Mutations in a minibinder against a DUF3168 domain-containing protein

The target is a DUF3168 domain-containing protein from Enterococcaceae.

Target sequence: MKDKLSEVYDSLIRNEYISSTTKITESDEYRIKFYEYPSTGDKAGPMITIRPLKAQNDAYHGSDKELSIQFWYQIDVEGTYRTTIKQIQSEIKKEMKKMGFAQSDGGLDEYFSDTKRYVDARRYTGNTTIYDTEY

Starting binder sequence: NKLSFEEYKKIYQAYSKLVVELYQEAEETGDEEVRQLFKEADRQLNKAYHGYRVQYWLEQQAKNQ

Predicted structure:
Amino acid sequence: MKDKLSEVYDSLIRNEYISSTTKITESDEYRIKFYEYPSTGDKAGPMITIRPLKAQNDAYHGSDKELSIQFWYQIDVEGTYRTTIKQIQSEIKKEMKKMGFAQSDGGLDEYFSDTKRYVDARRYTGNTTIYDTEY
Amino acid sequence: NKLSFEEYKKIYQAYSKLVVELYQEAEETGDEEVRQLFKEADRQLNKAYHGYRVQYWLEQQAKNQ
Repeated sequence: MKDKLSEVYDSLIRNEYISSTTKITESDEYRIKFYEYPSTGDKAGPMITIRPLKAQNDAYHGSDKELSIQFWYQIDVEGTYRTTIKQIQSEIKKEMKKMGFAQSDGGLDEYFSDTKRYVDARRYTGNTTIYDTEY
Repeated sequence: NKLSFEEYKKIYQAYSKLVVELYQEAEETGDEEVRQLFKEADRQLNKAYHGYRVQYWLEQQAKNQ
């Protein structure tokens, strides 16, 4: 069974701009992590964190009209160059839209002077049908 | 003046739960007062997230001296 979080990750690394800007030098890994970015993680370039805020299965609620599972993710892009951070999140939005997610309310778009880092954090919500949960 | 890493983390965890609950209620009811509560809780969540991340990095730097 393929979980949705892994599907999001895979979609992001298939995007050439996202993958090339987050690829860790001399590694098979990317600066793209689930839940939180670890303190031991690579910090040499843009960093992405994919954090599920909610995943609910409403399919068994007893209503035929609720044949879907709701997903709500926050995807943070953090780094030292504003234009790069904004472009990465723009590409993430395109990939999320292909997966059926729309940007929802909330998130963050700020510069943190204490660390000299930009953060563009956006939230994406989507549903899957009961057919999608079978695979 | 500033909170510790652990203090920010606790605030972040509390607001993370609240934000999810308020967002869901606002979407289900359409209640504008609830939506404003969500927006304020979301602001506090992001403020705590900033403090949590910043304070963590600063404490790691102090350990490496």

All structures and binding effects described here are computed, and none has been measured.

Design 1. Y12R + R35H + Y52F leaves predicted affinity about the same as that of the starting binder. The mutations replace a tyrosine with a positive side chain in helix 1, and remove a positive charge and a hydroxyl group from helix 2. Neither sequence can be placed reliably on the target, so there are no contacts to compare. The starting binder remains the current lead.

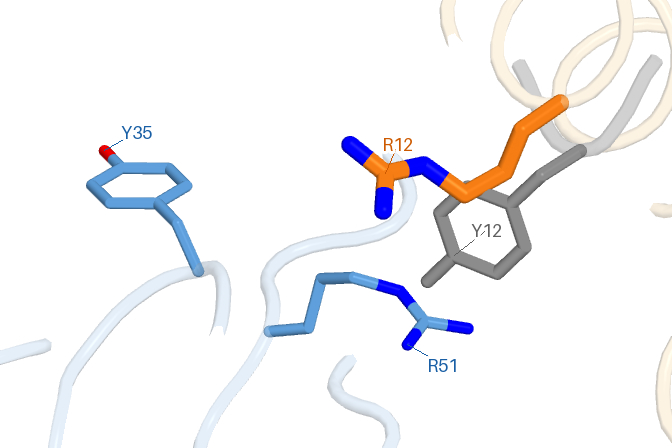
Binder mutation Y12R near target Y35 and R51, with the old binder overlaid on the new pose; in close-ups the old side chain is gray, the new one orange and target residues blue. These views use one predicted model apiece and draw its polar contacts as dashes; the text follows the consensus of the predictions, so the two can differ.

Design 2. With Q24K + E33K + N46D, predicted affinity is lower. The binder gains a lysine in each helix, and the neutral amide at position 46 in helix 2 becomes an acid. Its position on the target is still uncertain, so the decline cannot be traced to a contact or a single mutation. The set is dropped.

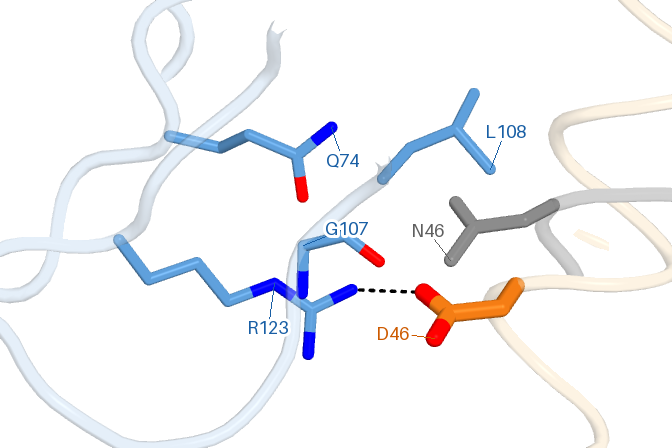
Binder mutation N46D with target Q74, G107, L108 and R123.

Design 3. D42R + N46Q + R53E also gives lower predicted affinity. These helix 2 mutations reverse the charges at binder positions 42 and 53 and lengthen the amide at 46. Again no dependable binding geometry emerges to explain the result, and the lead is unchanged.

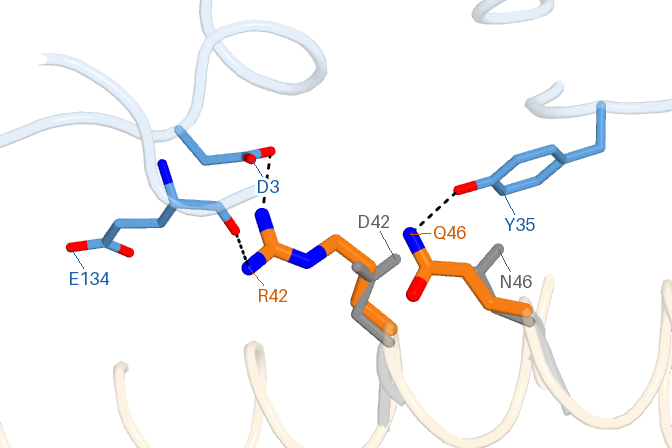
Binder mutations N46Q and D42R with target D3, Y35 and E134, the old binder overlaid on the new pose.

Design 4. For V19E + F38L + N46F, predicted affinity is lower than for the lead. An acid replaces a valine in helix 1, while helix 2 loses an aromatic ring at position 38 and gains one at 46. The modelled complex remains too uncertain to interpret, and none of these mutations is kept.

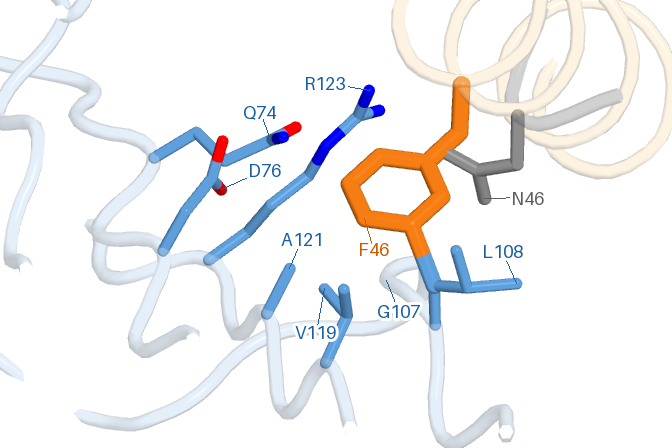
Binder mutation N46F with target Q74, D76, G107, L108, V119, A121 and R123.

Design 5. N46L + Q55R yields higher predicted affinity. The binder now adopts a well-defined position, with L46 in helix 2 resting against target Q74, G107 and L108. Binder R55, in the same helix, makes no persistent contact with the target. Leucine plausibly suits this patch because it can cover the exposed glycine backbone and the neighboring leucine without burying a polar group. That points to N46L, although the mutations are not tested separately. The earlier aspartate, glutamine and phenylalanine at position 46, each accompanied by other changes, gave no such defined complex. Design 5 becomes the current lead.

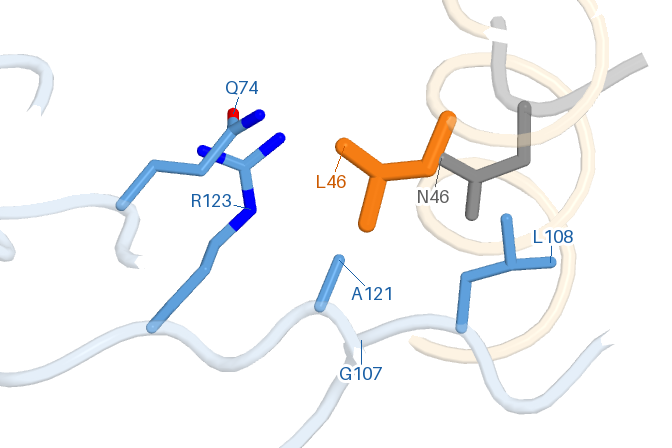
Binder mutation N46L with target Q74, G107, L108, A121 and R123.

Design 6. H50D makes predicted affinity much lower. In the lead, H50 in binder helix 2 hydrogen-bonds to target D76 and lies against that residue, F112 and V119, all on the target's strands. With aspartate in its place, the binder no longer has a reliable position. The likely reason is that a negative charge would face D76, while the ring that covered the nonpolar side chains is gone. H50 is retained.

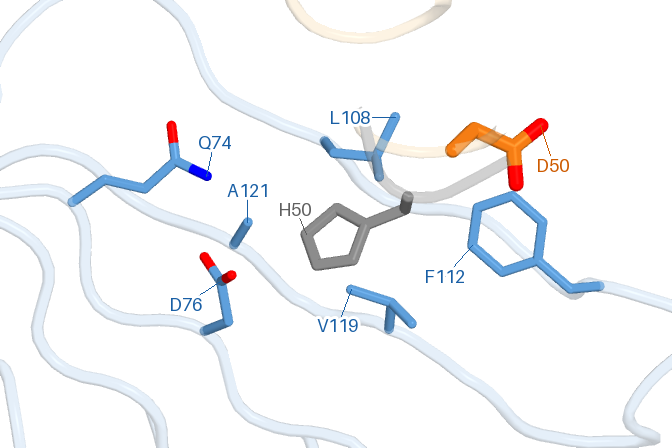
Binder mutation H50D with target Q74, D76, L108, F112, V119 and A121.

Design 7. The helix 2 pair Y49R + Y56L results in lower predicted affinity. Binder Y49 only grazes target Y35, E36, R51, Q74 and D76. Arginine there forms a hydrogen bond to the backbone of target Y35 but brings its positive charge close to target R51, and repulsion may outweigh the new bond. Neither residue at binder position 56 engages the target consistently. Elsewhere, binder Q60 gains contact with target T40, while binder Y23 and D42 lose their packing against target S104 and R123, respectively. Design 5 stays the lead.

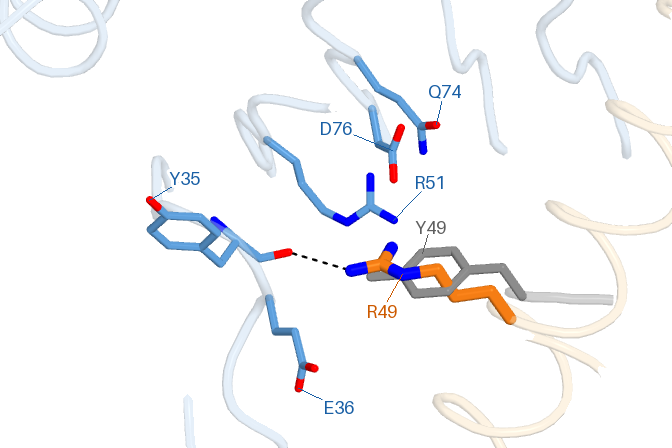
Binder mutation Y49R with target Y35, E36, R51, Q74 and D76.

Design 8. When L46Q + L58A is introduced, predicted affinity is lower. Binder Q46 hydrogen-bonds to target Q74 and still touches L108, but lacks leucine's contact with G107. Further along helix 2, alanine gives up the faint contact that binder L58 makes with target D114. Binder D42 also loses packing against target G106 and R123, although binder Y12 now meets target R51. The result is consistent with nonpolar coverage mattering more than a hydrogen bond at position 46, but L58A may share the cost. Both leucines stay.

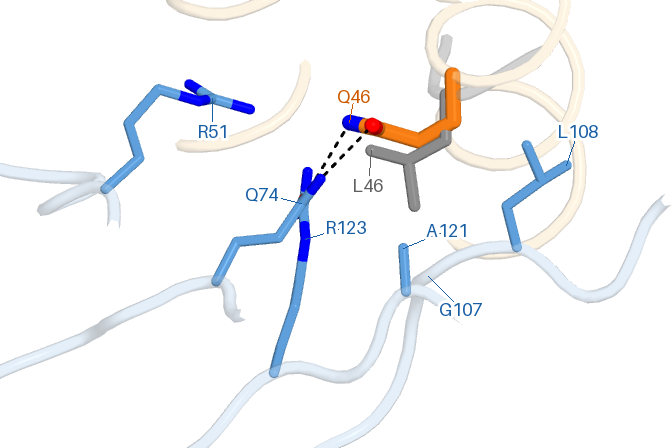
Binder mutation L46Q with target R51, Q74, G107, L108, A121 and R123.

Design 9. Y49E alone gives higher predicted affinity. In place of the loosely engaged tyrosine, binder E49 forms a salt bridge with target R51 and a hydrogen bond with target Q74. Binder W57 also gains a hydrogen bond to the backbone of target Y37. These gains appear to outweigh the nearness of E49 to the negative target D76, the loss of binder H50's hydrogen bond and packing with D76, and the loss of contact between binder Y23 and target S104. Together with Design 7, this suggests that target R51 favors an opposite charge at position 49. Design 9 is the new lead.

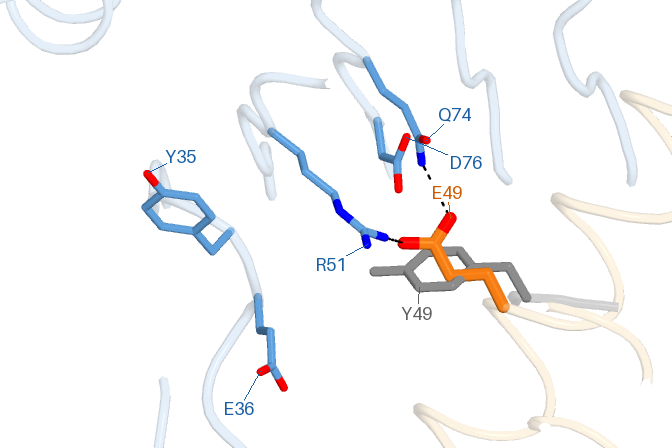
Binder mutation Y49E with target Y35, E36, R51, Q74 and D76.

Design 10. With Y23Q + Q24K + V54I, predicted affinity is higher again. In binder helix 1, Q23 only brushes target W72, against which the tyrosine had rested, and K24 loses the glutamine's marginal contact with target D58. In helix 2, the larger I54 keeps valine's contact with target T115 and also reaches F112. The binder settles into a different position, where H50 recovers its hydrogen bond and packing with target D76 and meets target L108. The hydrogen bond from binder Y12 to target R51 disappears, as does the packing of binder D42 against target R123 and binder K47 against target L108. Better nonpolar coverage around target F112 and L108 is a plausible explanation, though no mutation is isolated. All three are carried forward in the new lead.

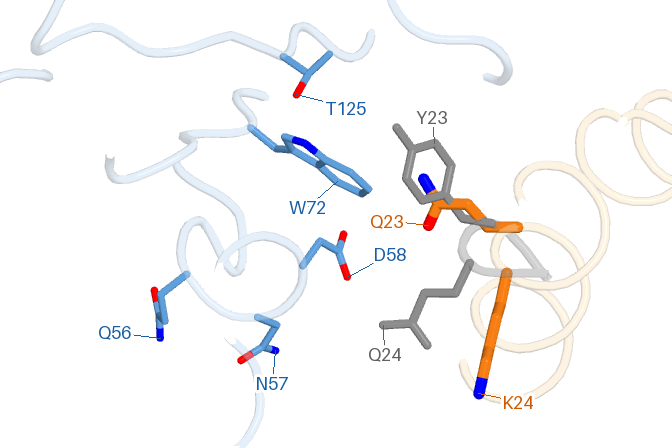
Binder mutations Y23Q and Q24K with target Q56, N57, D58, W72 and T125.

Design 11. L58I leads to much lower predicted affinity. In the current lead, L58 near the end of binder helix 2 lies against D114 in a target loop. Isoleucine does not maintain that contact, and the adjacent binder W57 loses target P38 and M47. Because isoleucine branches closer to the backbone, it may reach the loop less well and disturb the seating of this end of the helix. Alanine also lost the contact in Design 8, so leucine's reach seems to matter. L58 is kept.

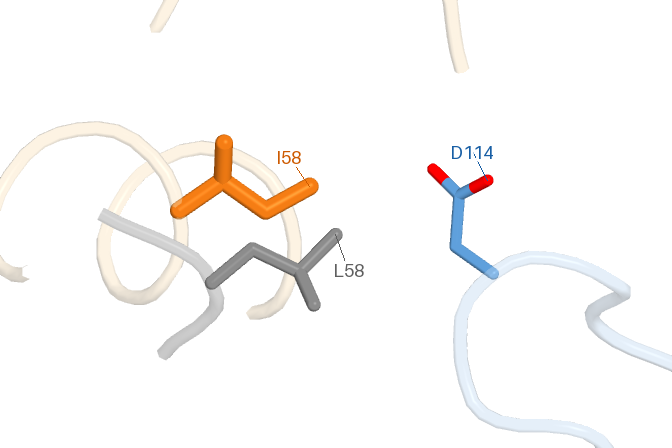
Binder mutation L58I with target D114.

Design 12. For E28A + K39I, predicted affinity is lower. Binder position 28, in helix 1, has no lasting target contact as either residue. In helix 2, K39 lightly touches target loop residues D105 and G106, whereas I39 sits more firmly against D105 but offers it no positive charge. Binder W57 also loses contact with target P38. The pair is not adopted.

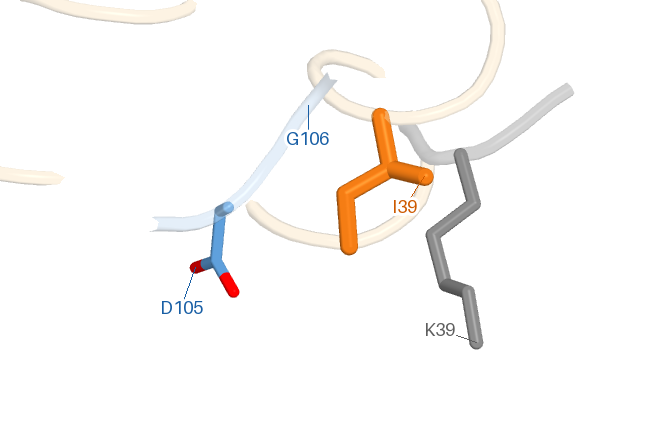
Binder mutation K39I with target D105 and G106.

Design 13. K39I on its own likewise gives lower predicted affinity, so the decline does not require E28A. Binder I39 again rests against target D105, and binder W57 and L58 lose their contacts with target P38 and D114, respectively. A lysine near the acidic D105 probably contributes more through charge than isoleucine does through packing, although the local contacts do not explain the distant losses. Design 10 remains the lead.

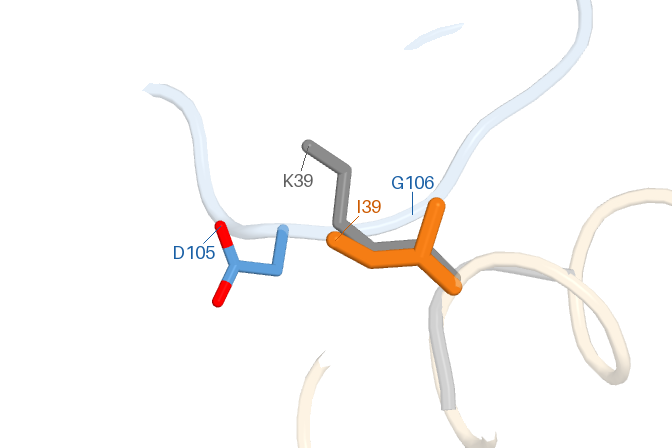
Binder mutation K39I with target D105 and G106.

Design 14. R53K + W57R produces lower predicted affinity. In the lead, binder R53 forms a salt bridge with target E78, and the broad ring of binder W57 contacts target Y37, P38, S39, K43 and M47. Both sets of interactions vanish. Instead, binder K53 lies near target R51 and binder R57 near target R117, each facing another positive charge. Either helix 2 mutation could account for the decline, and lysine does not reproduce arginine's pairing here despite having the same charge. Neither is kept.

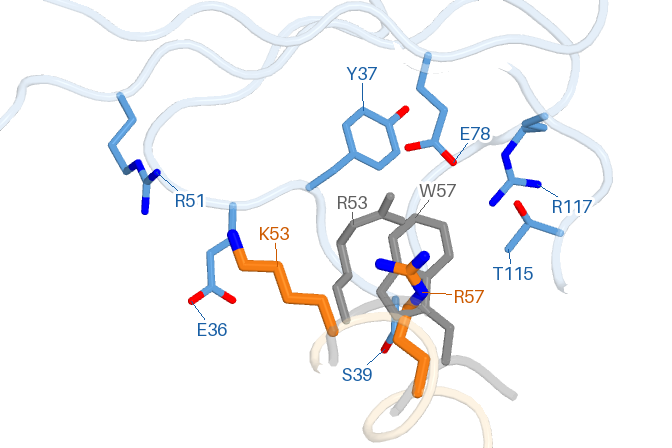
Binder mutations W57R and R53K with target E36, Y37, S39, R51, E78, T115 and R117.

Design 15. E27F leaves predicted affinity essentially unchanged. Neither glutamate nor phenylalanine at this position in binder helix 1 holds a contact with the target, which probably explains why such a large chemical change is tolerated. The lead keeps E27.

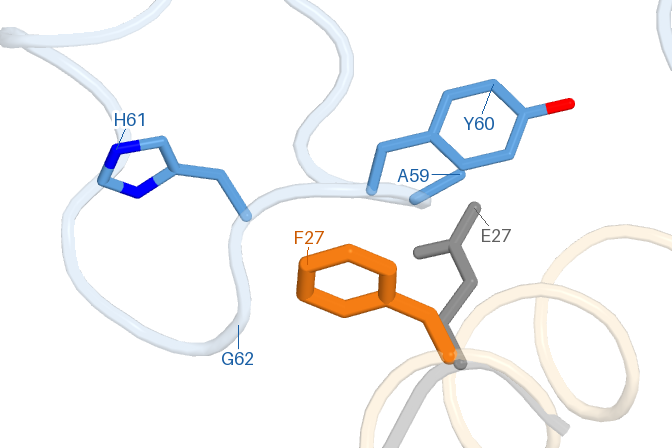
Binder mutation E27F with target A59, Y60, H61 and G62.

Design 16. With E33K + H50Y + W57N, all in helix 2, predicted affinity is much lower. Binder position 33 stays clear of the interface. Binder Y50 preserves histidine's hydrogen bond to target D76 and its contacts with D76, L108, F112 and V119. The small N57, however, merely skims target S39, leaving the rest of tryptophan's site uncovered. The binder moves on the target, its K47 meeting target E110 and its L58 leaving target D114. Loss of the tryptophan is the most visible cause, but the other mutations may contribute. The set is discarded.

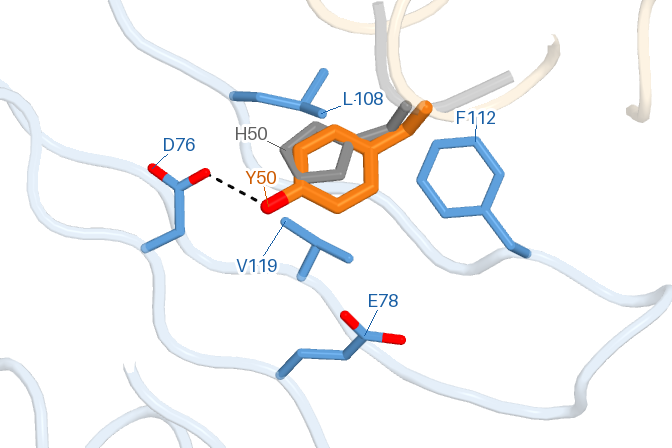
Binder mutation H50Y with target D76, E78, L108, F112 and V119.

Design 17. V19A + Q61E brings higher predicted affinity. Binder position 19, in helix 1, makes no sustained target contact before or after. Near the end of helix 2, the previously unengaged Q61 becomes a glutamate that forms a salt bridge with K43 in a target loop, and binder Y56 gains contact with target S39. The charge pair may secure the helix beside the W57 site, although a contribution from V19A cannot be excluded. Design 17 becomes the current lead.

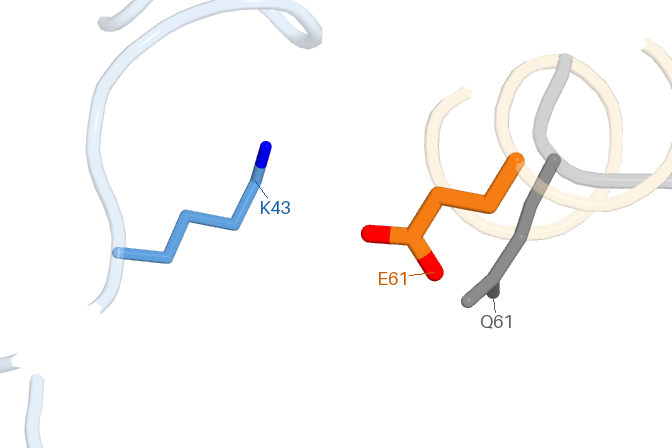
Binder mutation Q61E with target K43.

Design 18. For E27K + H50Y, predicted affinity is lower. In this lead, binder E27 makes glancing contact with target Q56, which lysine does not keep. Binder Y50 again matches histidine's hydrogen bond and packing partners, but binder K47 loses target F112, and binder W57 loses target P38 and M47. The bulkier tyrosine may displace the helix enough to loosen these contacts, though its effect is not separated from that of E27K. Neither mutation is retained.

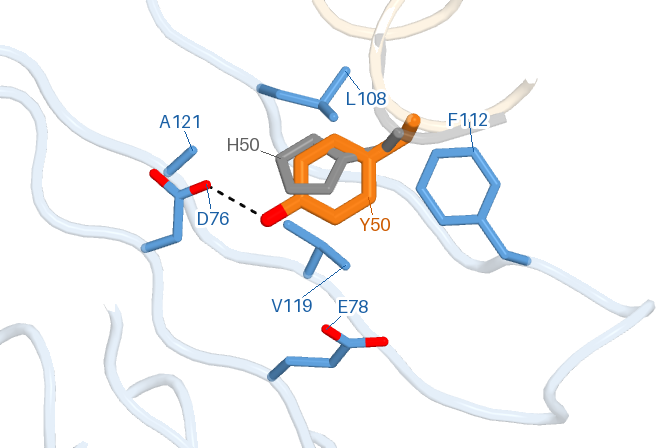
Binder mutation H50Y with target D76, E78, L108, F112, V119 and A121.

The best design overall is Design 17, which carries V19A + Y23Q + Q24K + N46L + Y49E + V54I + Q55R + Q61E. Its predicted affinity is much higher than that of the starting binder, and its interface is modelled with confidence.

Final binder sequence: NKLSFEEYKKIYQAYSKLAVELQKEAEETGDEEVRQLFKEADRQLLKAEHGYRIRYWLEQEAKNQ

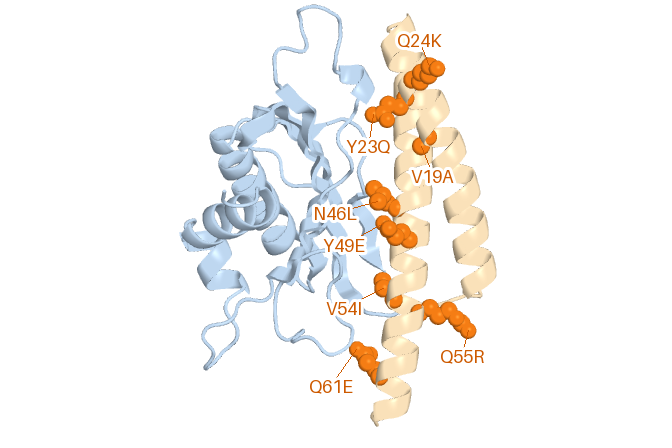
The final complex, with the target in pale blue, the binder in pale orange and side chains that differ from the start as orange spheres.

The predictions favor a binder that lays helix 2 across the target's strands and adjoining loops. At the center, they favor leucine at binder position 46 over target G107 and L108, and histidine at 50, bonded to target D76 and covering L108, F112 and V119. Isoleucine at 54 extends this coverage across target F112 and T115. Toward the helix end, the preferred residues are a large aromatic tryptophan at 57, against target Y37, P38, S39, K43 and M47, and leucine at 58, reaching target D114.

Around this core, the predictions favor complementary charges. Binder E49, R53 and E61 pair with target R51, E78 and K43, respectively, and binder K39 sits beside target D105. The final model also pairs binder R35 with target D105, binder D42 with target R123, and binder R43 with target E110, although those salt bridges are not tested individually.

The clearest changes to avoid are aspartate at binder position 50, isoleucine at 58 and isoleucine at 39, each of which lowers predicted affinity by itself. Evidence from combined mutations also argues against a polar residue at 46, a positive charge at 49, tyrosine at 50, lysine at 53 and replacement of W57 by arginine or asparagine. Preserving the contacts of a mutated position is not always enough, since several designs with lower predicted affinity lose packing elsewhere, often at binder W57 or L58.